Scientist: The target is lactate dehydrogenase from Mucilaginibacter: MKAIAYNIKPFEKEFLAIANHKKHEITLISNNLTTDTAIFAEGKTAAIITVDDEVSADVMEKLAIAGIKYIVTRSSETGHINKEAAGLFGIKLANIPLTSPQHIQSGDDELQEISNQTIRCLDLWQLNKCVGKACVCAKGCRAVVEDEIKETV

The starting design is a 72-residue minibinder: GSQSSESEEDYELPGVSWNSKYKVLYIDLENNPKLFKFILEYKEKYGIKGFSNDILIKIYKDFLKEHPEYAQ

Backbone model:
Amino acid sequence: MKAIAYNIKPFEKEFLAIANHKKHEITLISNNLTTDTAIFAEGKTAAIITVDDEVSADVMEKLAIAGIKYIVTRSSETGHINKEAAGLFGIKLANIPLTSPQHIQSGDDELQEISNQTIRCLDLWQLNKCVGKACVCAKGCRAVVEDEIKETV
Amino acid sequence: GSQSSESEEDYELPGVSWNSKYKVLYIDLENNPKLFKFILEYKEKYGIKGFSNDILIKIYKDFLKEHPEYAQ
């Protein structure tokens, strides 16, 4: 899968790279996701964002035009994402439900775990599977047709 | 002489890093607005339809030819 990650600081790039294990083609950029930077998602299928990336309806439309079908935010919070617009453009959403409060200070291990869960979402979406607990859909995972024919991994 | 063989493409330049061990490209466009603009202009000039890591590396190398001050 081809993905772009917005709002990446230099110290964060290593955690995503390790989690990815060369599985996906990931481009990391420093800029926040905006109407001006959405163009860099062109040719990508997934966008990786943070709470600092406001995904308004206008941004969501530009991502859809660029070919984005999936958005994962590296946070438990999802208020920065217009979920209604995602539904309108058929973009599936995920969060990282294990994001801890900032008072828990095993920083590197937490950052690595967030990155691991982010890549797991990409893995599942590439297999056309539901992301389970990470799903931020307006409705649950659809459909008896494509439900969890998952073997346990 | 240094061995600038291209069998190892790791490099850290202002605003871009390529790590061949993990095949990860990082681009800092926030602090490099000239690079930001150059990429967009390059896309229009050559009809680029998507920003693969290989294409972005090529664009960055062409950027350094026109902006040698960025190469240190």

Where do they meet?

Colleague: The binder's third strand pairs with the target strand running from E25 to I29, then follows the loop at S30 and N31. Binder side chains also reach the target's K13, A17 and I18 on one helix, and its T37, I39, F40 and E42 in and beyond another. All structures and binding outcomes here are computational estimates, and none has been measured.

Scientist: Does the binder substitution F36→I strengthen or weaken the complex?

Colleague: It is predicted to do neither. F36, in the binder's first helix, rests against the target's T37 and F40, whereas isoleucine only grazes N31 and F40. Small gains in packing elsewhere may compensate. The starting design remains the parent, the best so far.

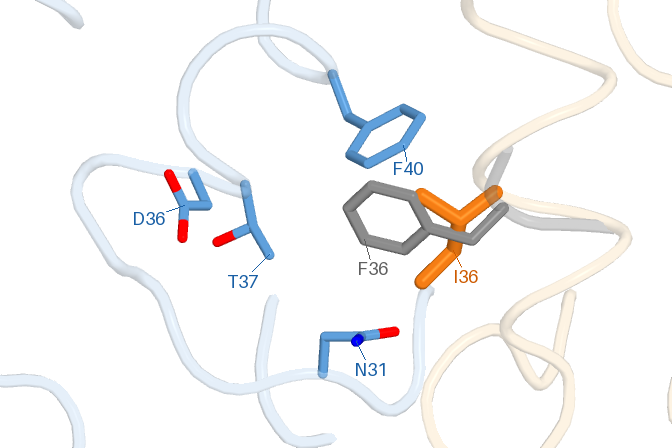
F36→I near the target's N31, T37 and F40, with the old side chain gray, the new one orange and target residues blue. Only one of the repeated predictions is pictured each time, with dashes for its possible hydrogen bonds; a bond that most other predictions lack is treated as absent in the text.

Scientist: Does K43→W improve recognition of the target?

Colleague: No, predicted recognition worsens. The lysine, on the same helix, lies against the target's I39 and forms a salt bridge with its E42. Tryptophan touches both and hydrogen-bonds to E42, but that apparently cannot replace the charge pairing. K43 stays.

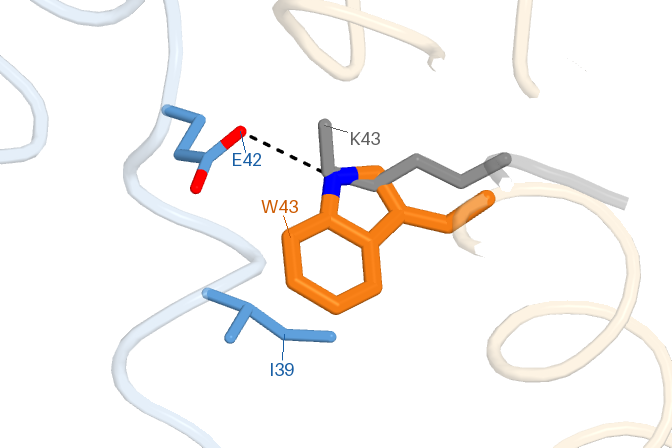
K43→W beside the target's I39 and E42.

Scientist: Is E30→Y with F36→L favourable or unfavourable for binding?

Colleague: Neither; the pair looks neutral in the prediction. Loop residue 30 hydrogen-bonds to the target's S30 and N31 through its backbone, which tyrosine preserves. Leucine keeps the contact with the target's F40 but loses T37, again suggesting that position 36 needs no aromatic ring. Neither is kept.

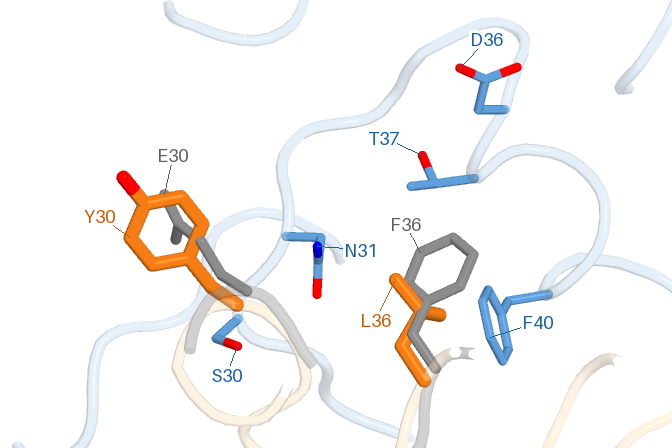
E30→Y and F36→L by the target's S30, N31, T37 and F40.

Scientist: With Y26→I and I27→T, does the design bind more tightly than the parent?

Colleague: No, it is predicted to bind far less tightly. Y26, on the pairing strand, spreads across the target's I8, P10, K13 and L28 and hydrogen-bonds to the I8 backbone. Isoleucine reaches only K13 and L28. T27 loses the backbone pairing with the target's L28, and the following loop loosens from S30. Either substitution could be responsible, and both are dropped.

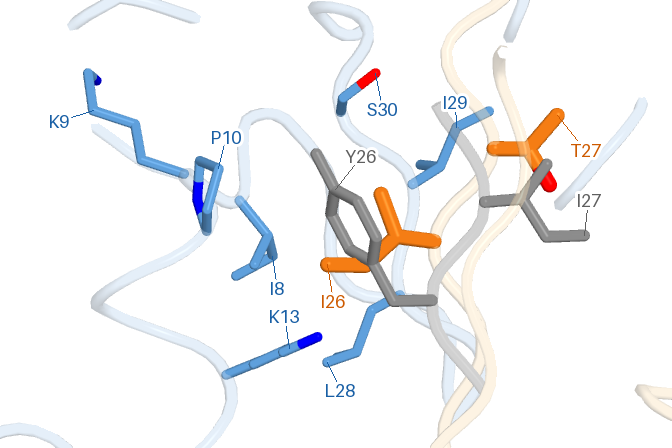
Y26→I and I27→T near the target's I8, P10, K13, L28 and S30.

Scientist: Do L29→H and N53→W together strengthen or weaken the complex?

Colleague: They weaken the modelled complex greatly. Histidine gives up the loop leucine's hydrophobic contact with the target's F40 for hydrogen bonds to S30 and N31. N53, in the binder's second helix, hydrogen-bonds to the target's E25, I26 and T27, while tryptophan finds no lasting contact. Both losses could matter, and the parent stands.

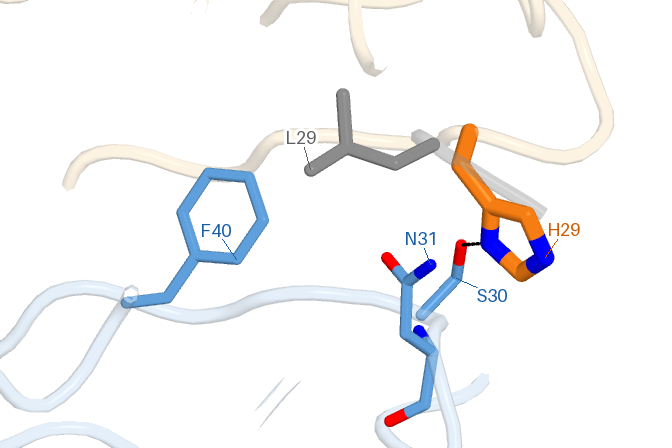
L29→H among the target's S30, N31 and F40.

Scientist: Do E12→Y and K43→F improve recognition?

Colleague: No, recognition is expected to worsen. E12, on the binder's first strand, loses its salt bridge to the target's K13. F43 still touches the target's I39 but cannot pair with E42. That echoes the tryptophan result, though either lost bridge could contribute. Both are discarded.

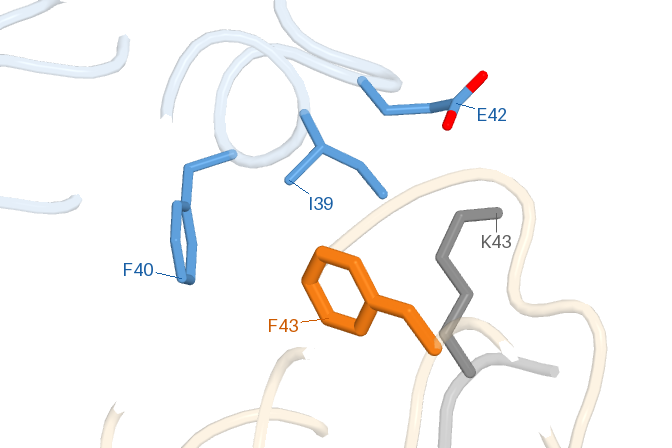
K43→F beside the target's I39, F40 and E42.

Scientist: Is L13→Y with E30→K favourable or unfavourable?

Colleague: Favourable, by prediction. Position 13, on the first strand, has no stable target contact before or after. K30 keeps the backbone hydrogen bonds and now leans on the target's S30 as well as N31. That snugger fit or the reversed charge may help, but neither substitution can be credited alone. This design becomes the parent.

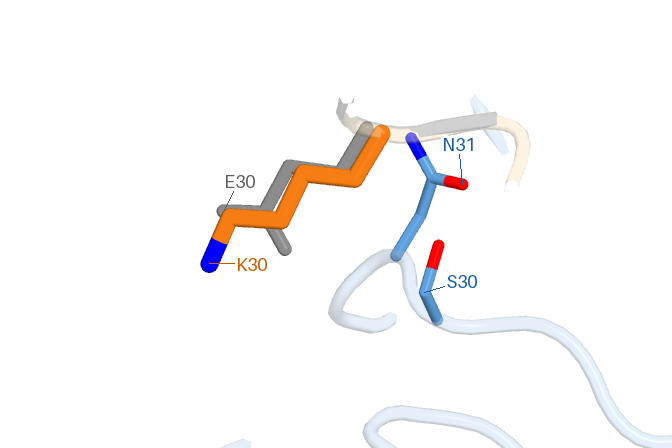
E30→K against the target's S30 and N31.

Scientist: Does adding E6→L and I39→T give tighter binding than this parent?

Colleague: No, predicted binding is about as tight. Loop position 6 stays off the interface. At position 39 in the first helix, threonine meets the target's F40 as isoleucine does, so a smaller branched side chain seems adequate. Neither is carried forward.

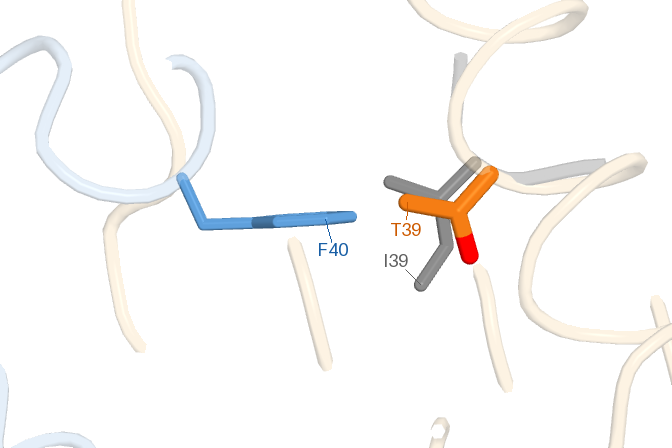
I39→T beside the target's F40.

Scientist: Do K23→E and L56→Q strengthen or weaken the complex?

Colleague: They are predicted to weaken it sharply. E23 gains a salt bridge with the target's K22, but the binder's residues 23 and 25 lose their backbone pairing with the target's I26. L56, in the second helix, only brushes the target, as does glutamine, so its role may be to support the binder's fold. The causes are not separable, and neither substitution stays.

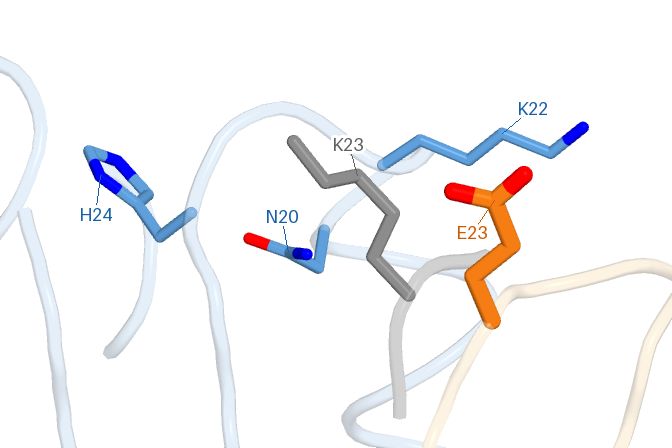
K23→E near the target's N20, K22 and H24.

Scientist: Does D28→T improve recognition?

Colleague: No, computed recognition is much worse. D28, just past the pairing strand, hydrogen-bonds to the target's S30 and nestles against it. Threonine hardly reaches it, and the binder's K30 and L40 lose packing too. The aspartate probably holds this loop in position, and it stays.

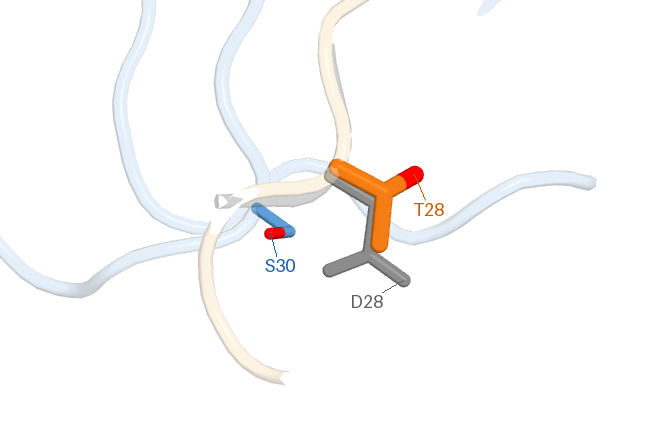
D28→T next to the target's S30.

Scientist: Is L56→K favourable or unfavourable?

Colleague: Strongly unfavourable in the prediction. The leucine merely grazes the target's T27, yet with lysine no reliable bound arrangement emerges. Direct contacts don't explain this. As with glutamine, a polar side chain may disturb the hydrophobic packing that shapes the binding face. L56 stays.

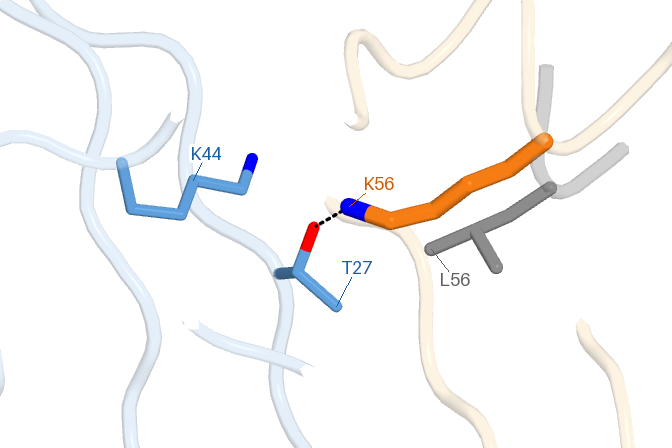
L56→K near the target's T27 and K44.

Scientist: With L25→Y and I27→V, is binding tighter than the parent's?

Colleague: No, it is predicted to be less tight. Both strand positions keep their backbone hydrogen bonds, spanning the target's I26, L28 and S30, so the contacts leave the decline unexplained. The altered side-chain sizes may fit the binder's own packing less well. The parent is retained.

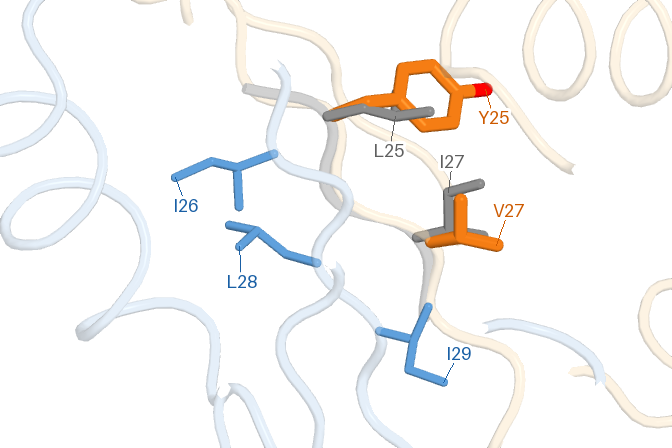
L25→Y and I27→V opposite the target's I26, L28 and I29.

Scientist: Does K49→E strengthen or weaken the complex?

Colleague: Neither, as modelled. This loop residue only skims the target's E42 with either charge, so it is probably too peripheral to matter. K49 remains.

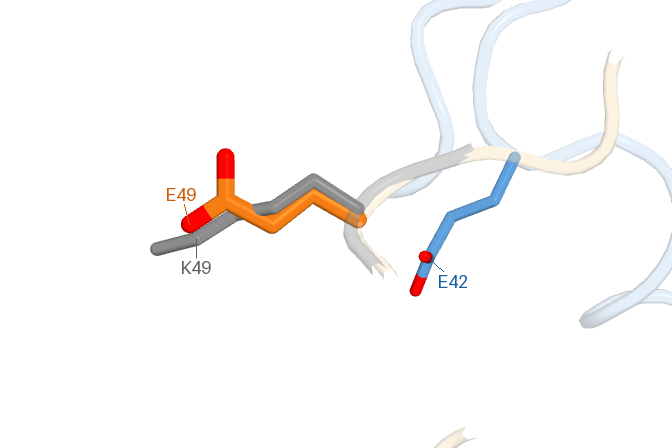
K49→E near the target's E42.

Scientist: Do E12→L and I27→D improve recognition?

Colleague: No, predicted recognition is far worse, with no dependable pose for the complex. Leucine cannot form E12's salt bridge to the target's K13. Aspartate, a poor strand former, puts a charge where I27 pairs with the target's L28 and S30. I suspect the strand, but the pair cannot establish that. Both are dropped.

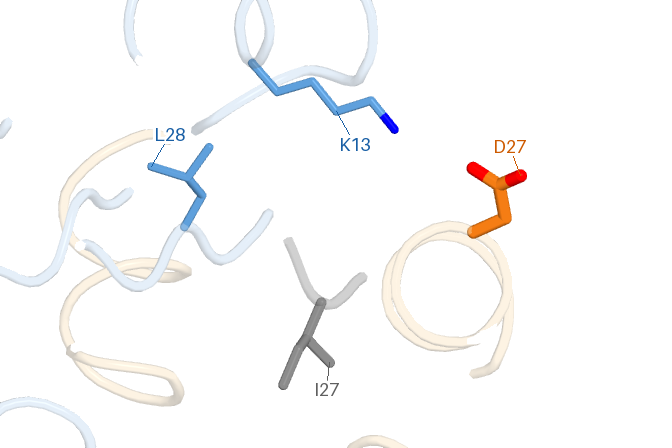
I27→D laid onto the parent's pose, with the target's K13 and L28.

Scientist: Is G50→R favourable or unfavourable?

Colleague: Neither; it is predicted to be neutral. The loop glycine lightly touches the target's E42 and G43. Arginine forms no salt bridge with E42 and comes near the like-charged K2 of the target, apparently at little cost. G50 remains.

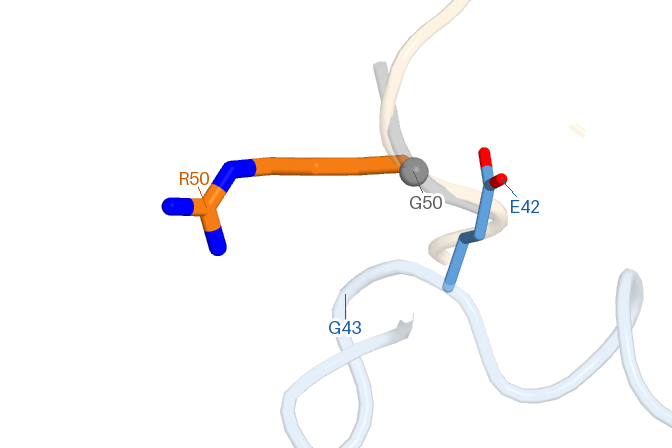
G50→R by the target's E42 and G43.

Scientist: Does the L29→V design bind more tightly than the parent?

Colleague: No, less tightly, by prediction. Valine still touches the target's F40 and adds I29, but the binder's F36 loses the target's T37, and its L40 loses F40. The shorter side chain may shift how the first helix settles on this patch. L29 stays.

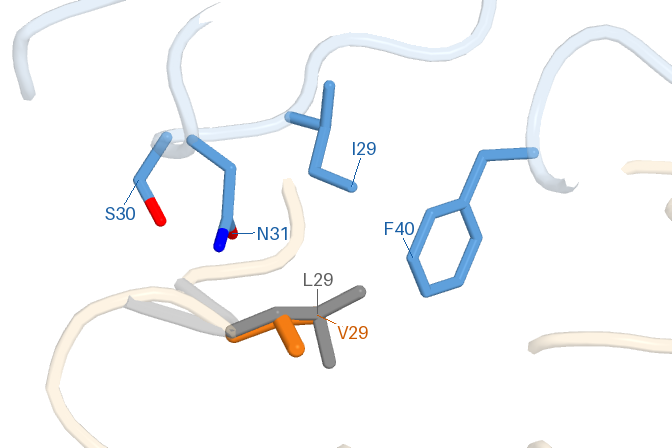
L29→V among the target's I29, S30, N31 and F40.

Scientist: Do I27→V and L29→Y strengthen or weaken the complex?

Colleague: They weaken the predicted complex considerably. V27 retains the strand pairing. Y29 reaches the target's I29, N31 and F40, but the binder's L40 parts from F40, and its K30 stops packing against S30. Leucine's shape seems to suit position 29 better than smaller or aromatic residues, although V27 may share the blame. The parent stands.

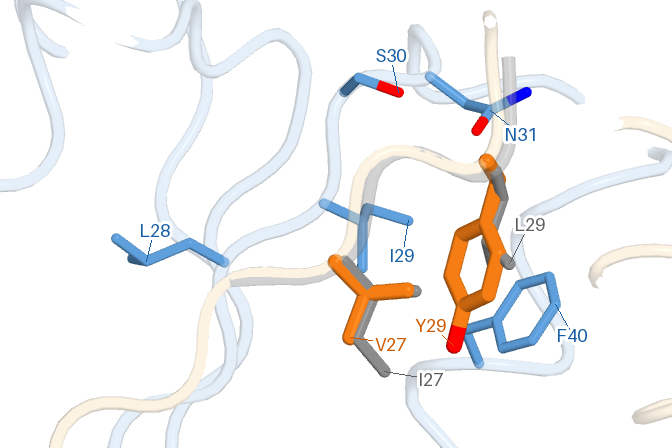
I27→V and L29→Y by the target's L28, I29, N31 and F40.

Scientist: Does Y60→H improve recognition?

Colleague: Yes, predicted recognition improves. Neither residue at this second-helix position makes a persistent target contact, so the interface offers no explanation; the effect may act through the binder's fold. H60 joins Y13 and K30 in the new parent.

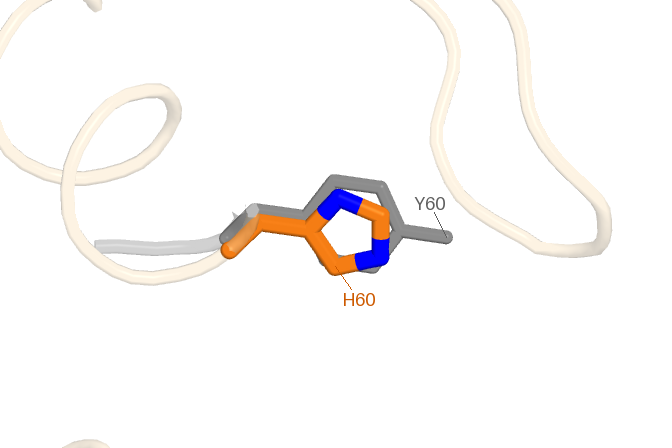
Y60→H, with no target residue close enough to be drawn.

Scientist: Is V24→L with K49→E favourable or unfavourable?

Colleague: Neither; the computed outcome is about the same. On the pairing strand, leucine keeps valine's contacts with the target's A17 and L28 and adds L16, N20 and I26. E49 again just skims the target's E42. The broader packing brings no evident benefit, and neither is kept.

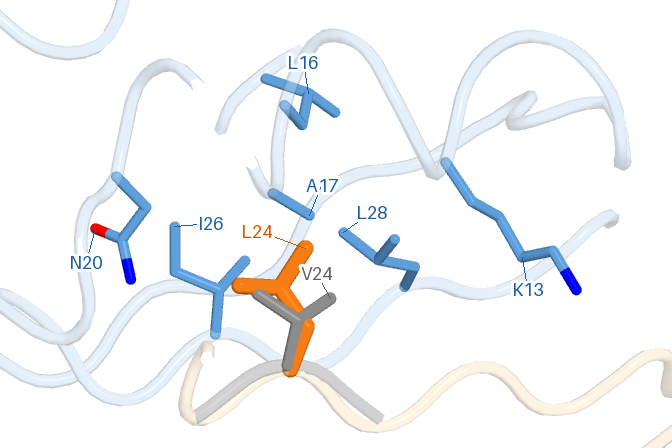
V24→L among the target's L16, A17, N20, I26 and L28.

Scientist: Which design is best overall?

Colleague: The one with L13→Y, E30→K and Y60→H, predicted to bind far better than the start through a confidently modelled interface: GSQSSESEEDYEYPGVSWNSKYKVLYIDLKNNPKLFKFILEYKEKYGIKGFSNDILIKIHKDFLKEHPEYAQ

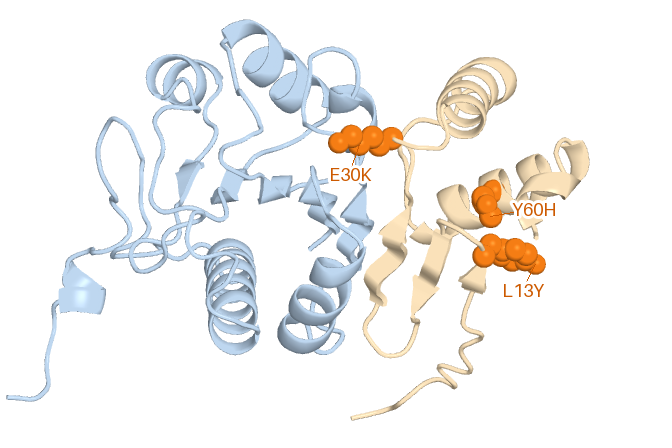
The whole final complex, target pale blue and binder pale orange, with side chains that differ from the start as orange spheres.

Scientist: What does this target want from a binder?

Colleague: The predictions favour a binder strand, residues 23 to 27, paired with the target's I26, L28 and S30, with an aliphatic residue at 24, tyrosine at 26 and isoleucine at 27. Beyond it, they favour aspartate at 28 for the target's S30, leucine at 29 for its F40, and a positive charge at 43 for its E42. The binder's F36, I39, L40 and F51 cover the hydrophobic patch around the target's F40, while N53 hydrogen-bonds to the target strand, though the evidence for N53 and Y26 comes from paired substitutions.

Away from direct contact, they favour leucine at 56 and histidine at 60, and Y13 is favoured together with the interface residue K30. Positions 24, 36, 39, 49 and 50 tolerate the replacements tried. The predictions argue against polar residues at 27 or 56, resizing 29, and removing the charge at 43, and against gaining a salt bridge at the expense of strand pairing.